Client: My target is a U1-type domain-containing protein from Obtectomera, possibly just one domain of it.

Its sequence is: MSVPALRQPKKVHIEEKRTPISYAEPQNYLIVTLNDGQKLVVSSDAYHGMLTAGELFRCVFCETEMVRDLICKERHKSSENHRKILESYPHVEEFKENLIRKLSGGHYCTVCNVIVTSHFIHKHISSDVHQRELQMALGRATSYKPFN

My starting nanobody is: QVQLQESGGGLVQAGGSLRLSCTTSGFTSSDVVDSWFRQAPGEEREFVGEISLRDGSTRYADSVKGRFTISRDNAKNTFYLQMNSLKTEDTAVYYCARAEYEDGVLLPGRFYDPWGQGTQVTVSS

Predicted structure:
């Protein structure tokens, strides 16, 4: 019986010049550390499998939906049940920095925050979209600027 | 633009059966997964089951396995939830949903979850 490798995510304050697009909510980011020590920085929603589905948030792993309210979303992400279920879907070691979790009916790409059918997972990983998101996640880990 | 409409809810005694329908339109892909969700008062909306248009495969939540069956009539653009051996804990508003995959990826704009009225199922003891 294998035990999934668990990583303790850390929030990262990233300061970089961004094109003004939206001022809706602050972006929370987490550090994911691979077994070889390489680090990626992804959004908290992507790490937790939170998708926007019209007027609802959907948790990919718990397979539940909730009203599109930030308090409800954050309460779900911090719940004991969610954490236990998330731990049962660890990132698959063989996909390395691509941060892929295996679902019962497909795959979840943490880098892109999307569900991908199993037939297409290798095509997705090779895609320009995934590679750009991957480079952004890697870049965040190297451009960290701590507050003094 | 995808549209979904649930129907077929009602009041039924425990142990009874009921069939819900979901009519779909605006179909743009053959790689579609149609699903049922339900929501009891005070709870999050939860997954019940799904059917893939691509290969007809189904998947169900553990709480309904063996009692509920999803089927599809492509000629009518309708899929169904057959509920047998109903229990009082099945009391909920039932909703249908559709996910369209593009190149194997479920993109944000392709998850269709029409949060209209749903259809009420009430199971009396």

What is the site like?

Consultant: It is mostly strands, with a charged patch and a greasy one. All structures and binding effects here are predictions, not measurements. Numbering is sequential along each chain, with no antibody scheme.

The binder's framework residues F37, E44, R45 and F47 lie along target E63 to E65, and its R59 forms a salt bridge with E63. The long CDR3 loop runs against target V114 to T117, while its F111 rests on target A53 and R58.

Client: How do R54I and A99V change predicted affinity in trial 1?

Consultant: They probably lower it, so the starting design stays the parent, our best so far. Binder R54, in CDR2, only grazes target H119, and A99, in CDR3, has no stable contact. The variant cannot be placed reliably, and these contacts don't explain the loss.

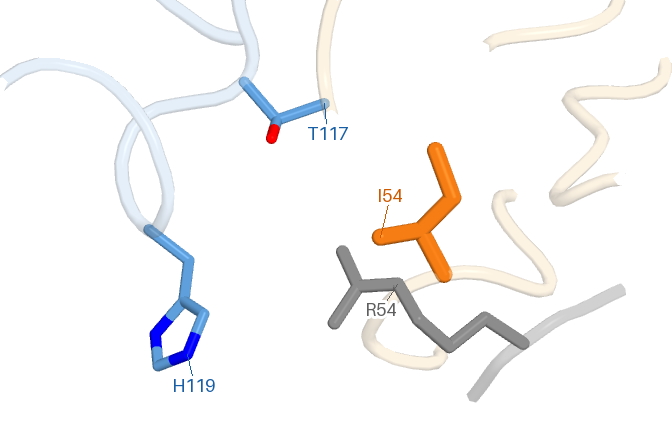
R54I near target T117 and H119, with the old side chain gray, the new one orange and target residues blue. In every panel, a dashed line is a polar contact in that particular model; only those that persist from model to model count as bonds in the text.

Client: What do S57K and D113I do to affinity in trial 2?

Consultant: They are predicted to reduce it sharply, leaving no dependable pose. Binder S57, in CDR2, has no lasting contact, while D113, in CDR3, sits near target E65. Removing that like-charge pairing looks helpful, but any relief seems outweighed, and either mutation could be responsible.

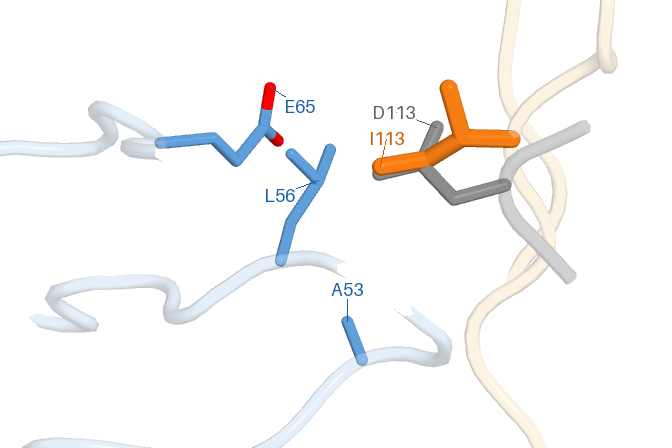
D113I with target A53, L56 and E65.

Client: In trial 3, do R54I and G104Q leave binding intact?

Consultant: No, modelled binding is badly impaired, and the pose is uncertain. In the parent, CDR3's G104 makes a backbone hydrogen bond with target T117. Glycine may allow a fit that glutamine cannot, though R54I clouds that reading.

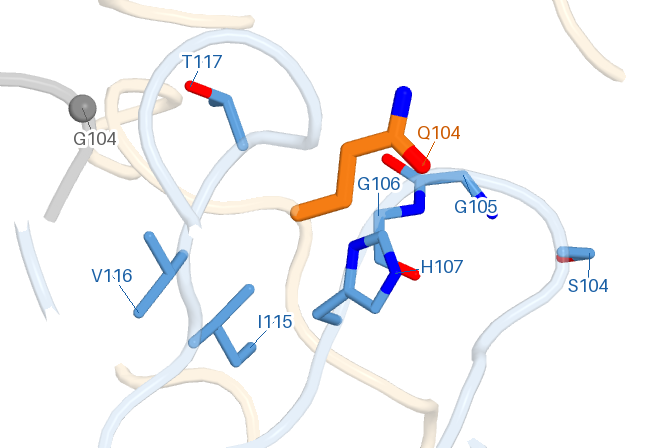
G104Q laid onto the parent's pose, near target I115, V116 and T117.

Client: How do Y101Q and D113R change affinity in trial 4?

Consultant: The prediction is a large drop, with no clear placement. CDR3 loses the ring that Y101 lays against target T117. Arginine at binder 113 could in principle attract target E65, but nothing shows that pair forming.

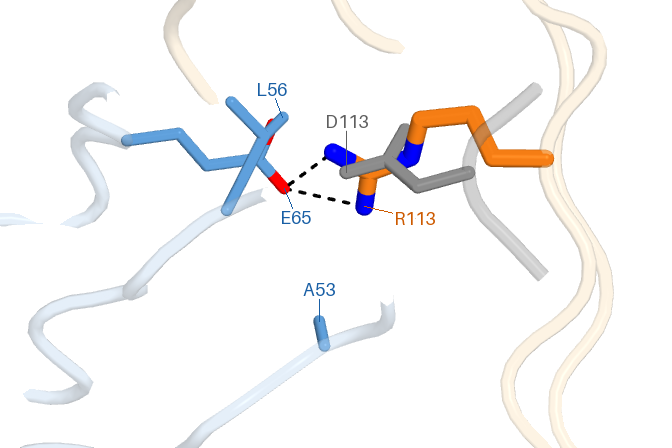
D113R with target A53, L56 and E65.

Client: A basic question for trial 5: what does R54S alone do to affinity?

Consultant: It greatly reduces predicted affinity, and the pose becomes unreliable. Binder R54's faint touch on target H119 hardly accounts for that. Its charge or its influence on CDR2's shape may matter.

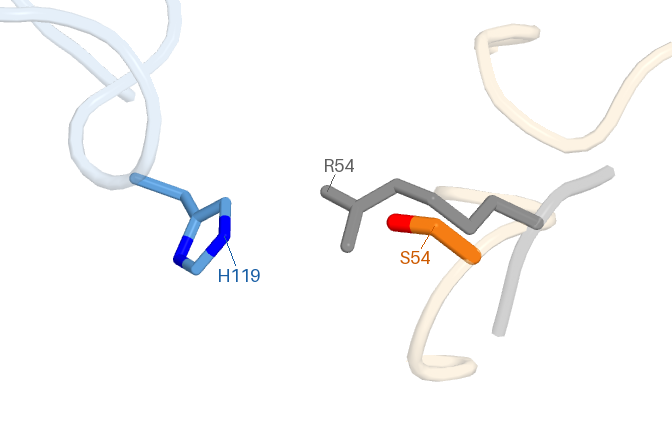
R54S beside target H119.

Client: Does L106V leave binding intact in trial 6?

Consultant: No, computed binding is far weaker, with no trustworthy pose. Binder L106, in CDR3, meets target I115 through both a backbone hydrogen bond and side-chain packing. Valine is also greasy, but it is shorter and branches nearer the backbone, so it may not reach as well.

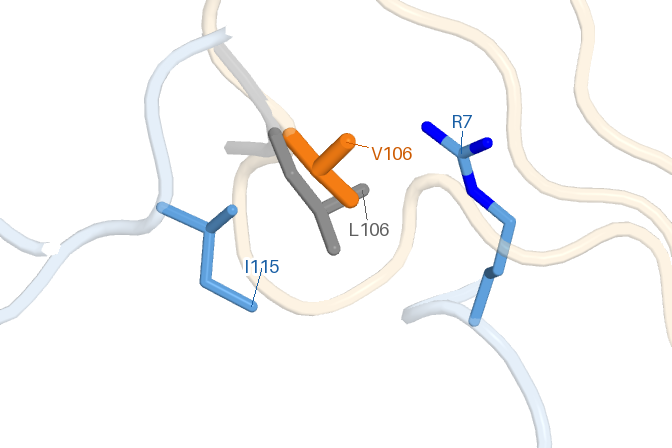
L106V with target R7 and I115.

Client: How do R59K and G104M change affinity in trial 7?

Consultant: They are expected to lower it steeply. One alters the binder's salt-bridge partner for target E63, and the other adds bulk where its backbone bonds to target T117. With the new pose unresolved, I can't divide the blame.

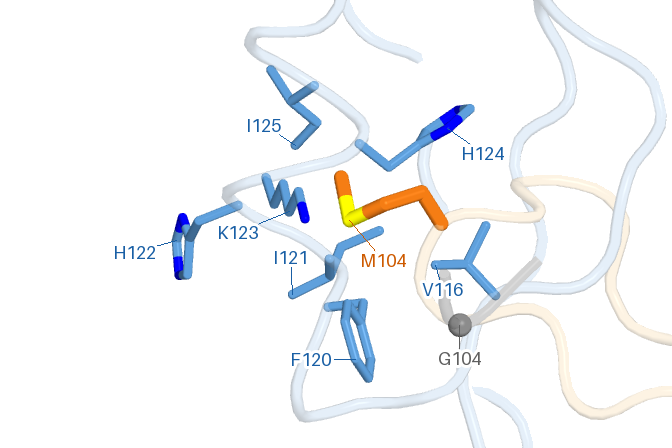
G104M laid onto the parent's pose, near target V116, F120 and H124.

Client: What do A99K and D113S do to affinity in trial 8?

Consultant: They reduce it heavily in the prediction, and no convincing pose emerges. Serine removes the negative charge near target E65, but lysine puts a long, charged chain where binder A99 has no steady contact. That might disturb CDR3, though the effects aren't separated.

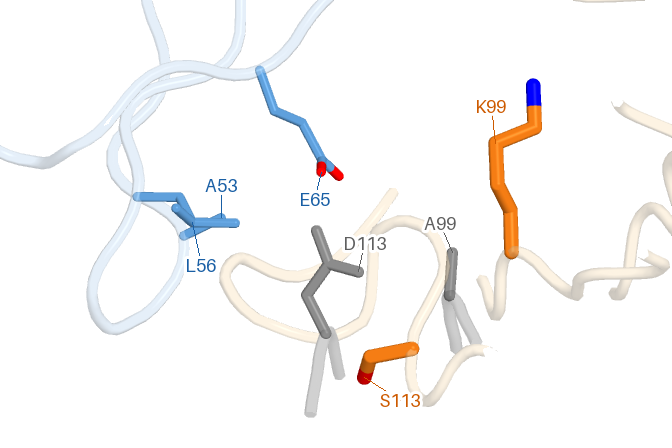
D113S and A99K with target A53, L56 and E65.

Client: Do Y101F and D113I leave binding intact in trial 9?

Consultant: No, they impair predicted binding. Phenylalanine keeps the ring that meets target T117 but drops its hydroxyl, and isoleucine offers target E65 no polar partner. Either could cost something, but the pose is too uncertain to tell.

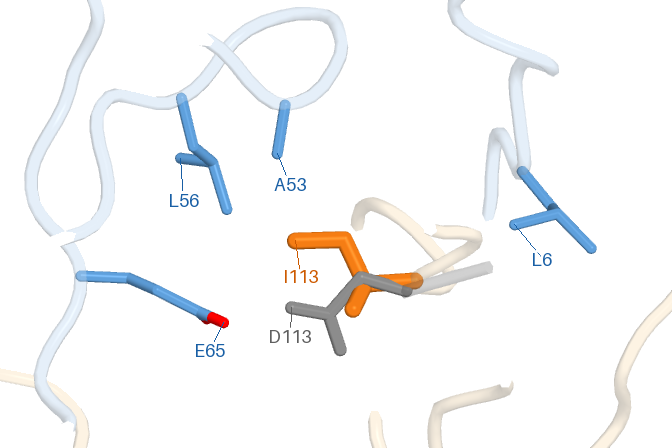
D113I with target L6, A53, L56 and E65.

Client: How do D103L and D113F change affinity in trial 10?

Consultant: Computed affinity falls a long way, without a settled pose. Binder D103, in CDR3, only brushes target F120 and K123. Trading two aspartates for greasy residues may alter the loop, and phenylalanine seems a poor neighbour for target E65.

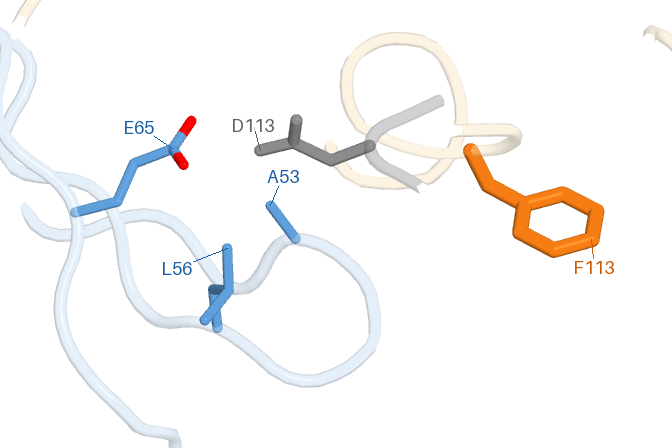
D113F with target A53, L56 and E65.

Client: And what does D103T do by itself in trial 11?

Consultant: It strongly reduces predicted affinity and leaves the placement in doubt. Binder D103's marginal contacts don't explain this, although it might support the loop's turn or weakly attract target K123. The parent is still the starting design.

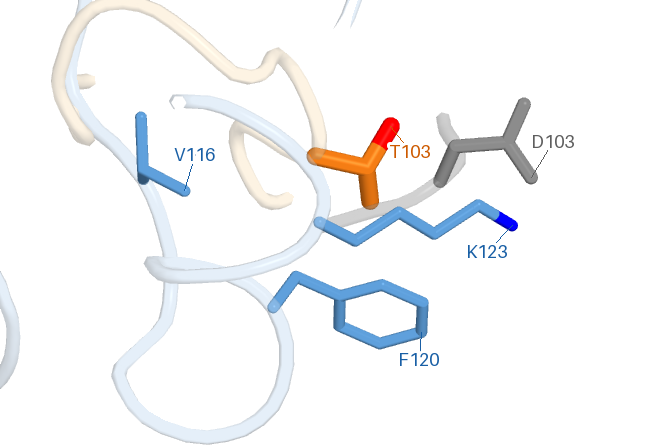
D103T laid onto the parent's pose, near target V116, F120 and K123.

Client: Does L107W leave binding intact in trial 12?

Consultant: Yes, and it greatly improves predicted binding. Binder L107, in CDR3, has no steady hold on the target, whereas tryptophan settles against target V114 and V129, and the pose shifts. Its broad ring presumably covers a hydrophobic surface that leucine cannot span. This variant becomes the parent.

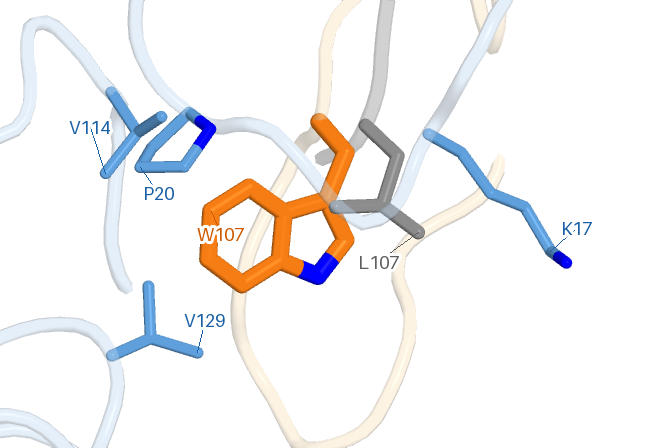
L107W near target V114 and V129, with the old binder laid onto the new pose.

Client: How do L106V and P114Y change that parent's affinity in trial 13?

Consultant: They are predicted to lower it severely, with no reliable pose. Binder P114, in CDR3, has no stable contact, while L106 grips target I115. The earlier loss with L106V alone makes it a suspect, but replacing the rigid proline could contribute.

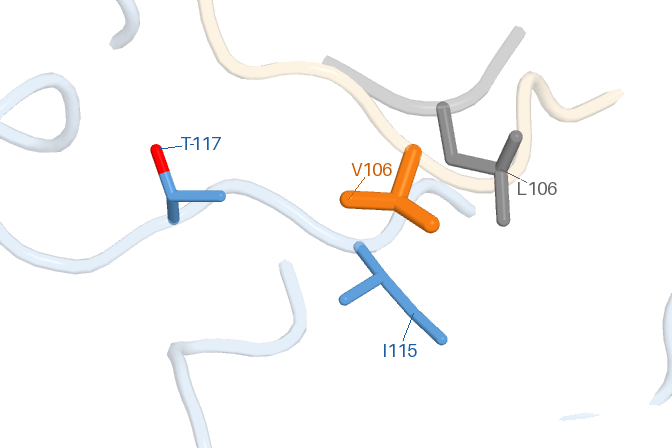
L106V with target I115 and T117.

Client: What do F111Y and D113S do to affinity in trial 14?

Consultant: They raise predicted affinity, and both join L107W in the parent. Binder Y111 keeps the ring against target A53 and R58 and adds a hydrogen bond to target E65. Binder S113 also bonds to E65, replacing a like charge. The pose shifts, and the ring's contact with target L51 goes, as does binder F37's with target R58.

Giving that glutamate two donors plausibly outweighs those losses, but neither mutation can take sole credit. Remember that D113S fares badly alongside A99K in the earlier parent.

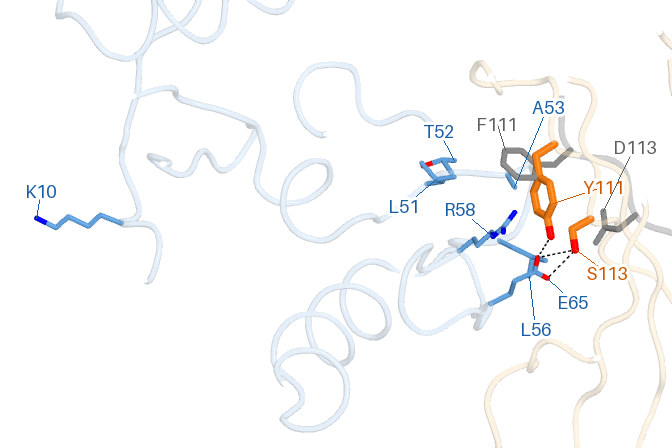
F111Y and D113S with target L51, A53, R58 and E65.

Client: Does W107V leave binding intact in trial 15?

Consultant: No, modelled binding is much weaker. Valine fails to keep tryptophan's contacts with target V114 and V129. Since leucine also lacks them, greasiness alone seems insufficient at binder 107, which apparently needs reach and area too.

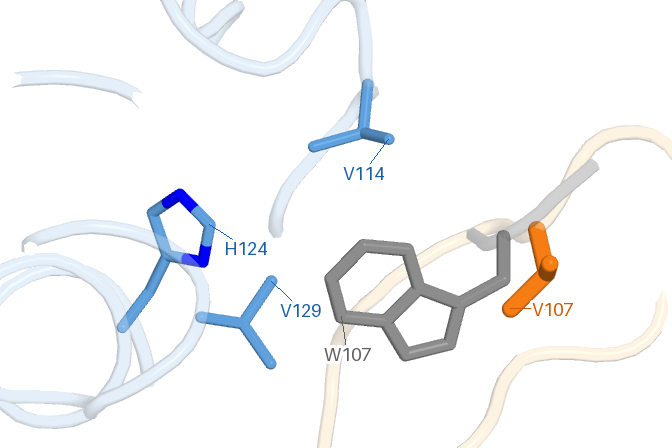
W107V with target V114, H124 and V129.

Client: How does Y111D change affinity in trial 16?

Consultant: Expected affinity drops sharply, and the pose is no longer credible. Aspartate removes the ring lying on target A53 and R58 and the hydroxyl bonded to target E65. It might attract R58, but lost packing and repulsion from E65 probably dominate.

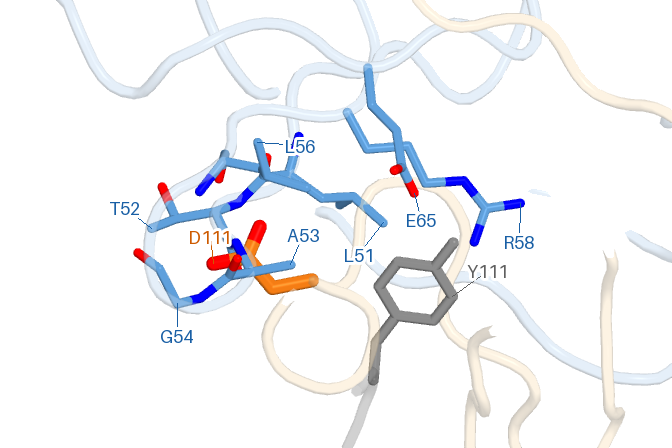
Y111D laid onto the parent's pose, near target A53, R58 and E65.

Client: What do V105Y and P108S do to affinity in trial 17?

Consultant: They cut computed affinity drastically, leaving the placement unclear. In CDR3, V105 nestles against target V114 and V116, and P108 just skims V114. Tyrosine may be too bulky there, or serine may loosen the loop.

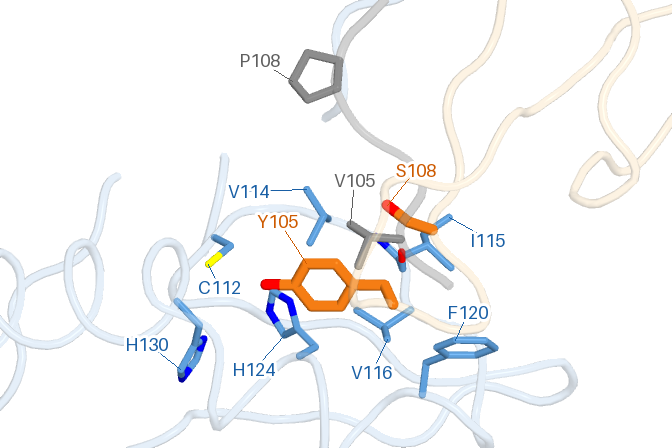
V105Y and P108S laid onto the parent's pose, near target V114, I115 and V116.

Client: Does R59K alone leave binding intact in trial 18?

Consultant: No, predicted binding is far worse. Yet binder K59 keeps the salt bridge to target E63 and adds a hydrogen bond to target S104, so the contacts don't explain it. Arginine's flat, multi-donor tip may suit the site better, but that is a guess.

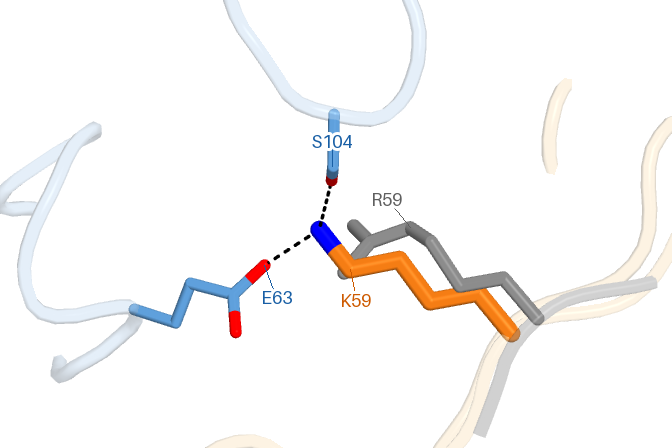
R59K with target E63 and S104.

Client: Which design comes out best overall?

Consultant: The one from trial 14, carrying L107W, F111Y and D113S. It is predicted to bind far better than the start, with moderate confidence in its interface.

Its sequence is: QVQLQESGGGLVQAGGSLRLSCTTSGFTSSDVVDSWFRQAPGEEREFVGEISLRDGSTRYADSVKGRFTISRDNAKNTFYLQMNSLKTEDTAVYYCARAEYEDGVLWPGRYYSPWGQGTQVTVSS

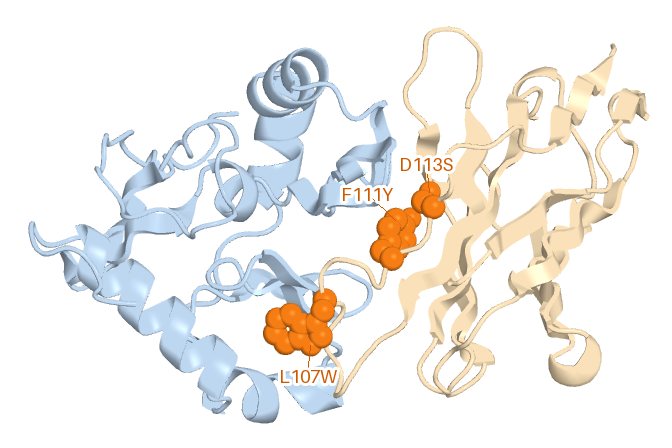
The final complex, target pale blue and binder pale orange, with the side chains from L107W, F111Y and D113S as orange spheres.

Client: So what does this target want from a binder?

Consultant: At the greasy patch, the predictions favor a CDR3 that pairs backbone to backbone, binder G104 with target T117 and binder L106 with target I115, supported by packing from its Y101 and V105. The clearest gain is a large aromatic at binder 107, covering target V114 and V129.

At the charged patch, they favor a ring at binder 111 against target A53 and R58, neutral donors at binder 111 and 113 for target E65, and arginine at binder 59 for target E63. The framework contributes too, though no trial varies it: binder F37, E44, R45 and F47 line target E63 to M66, and binder W115 rests on target L56 and V67.

The predictions argue against shrinking binder 106 or 107, an acid at 111 and, less certainly, bulk at 104 or 105. They also warn against assuming that lightly engaged binder residues such as R54 and D103 are free to change, or that a conservative swap such as R59K is harmless.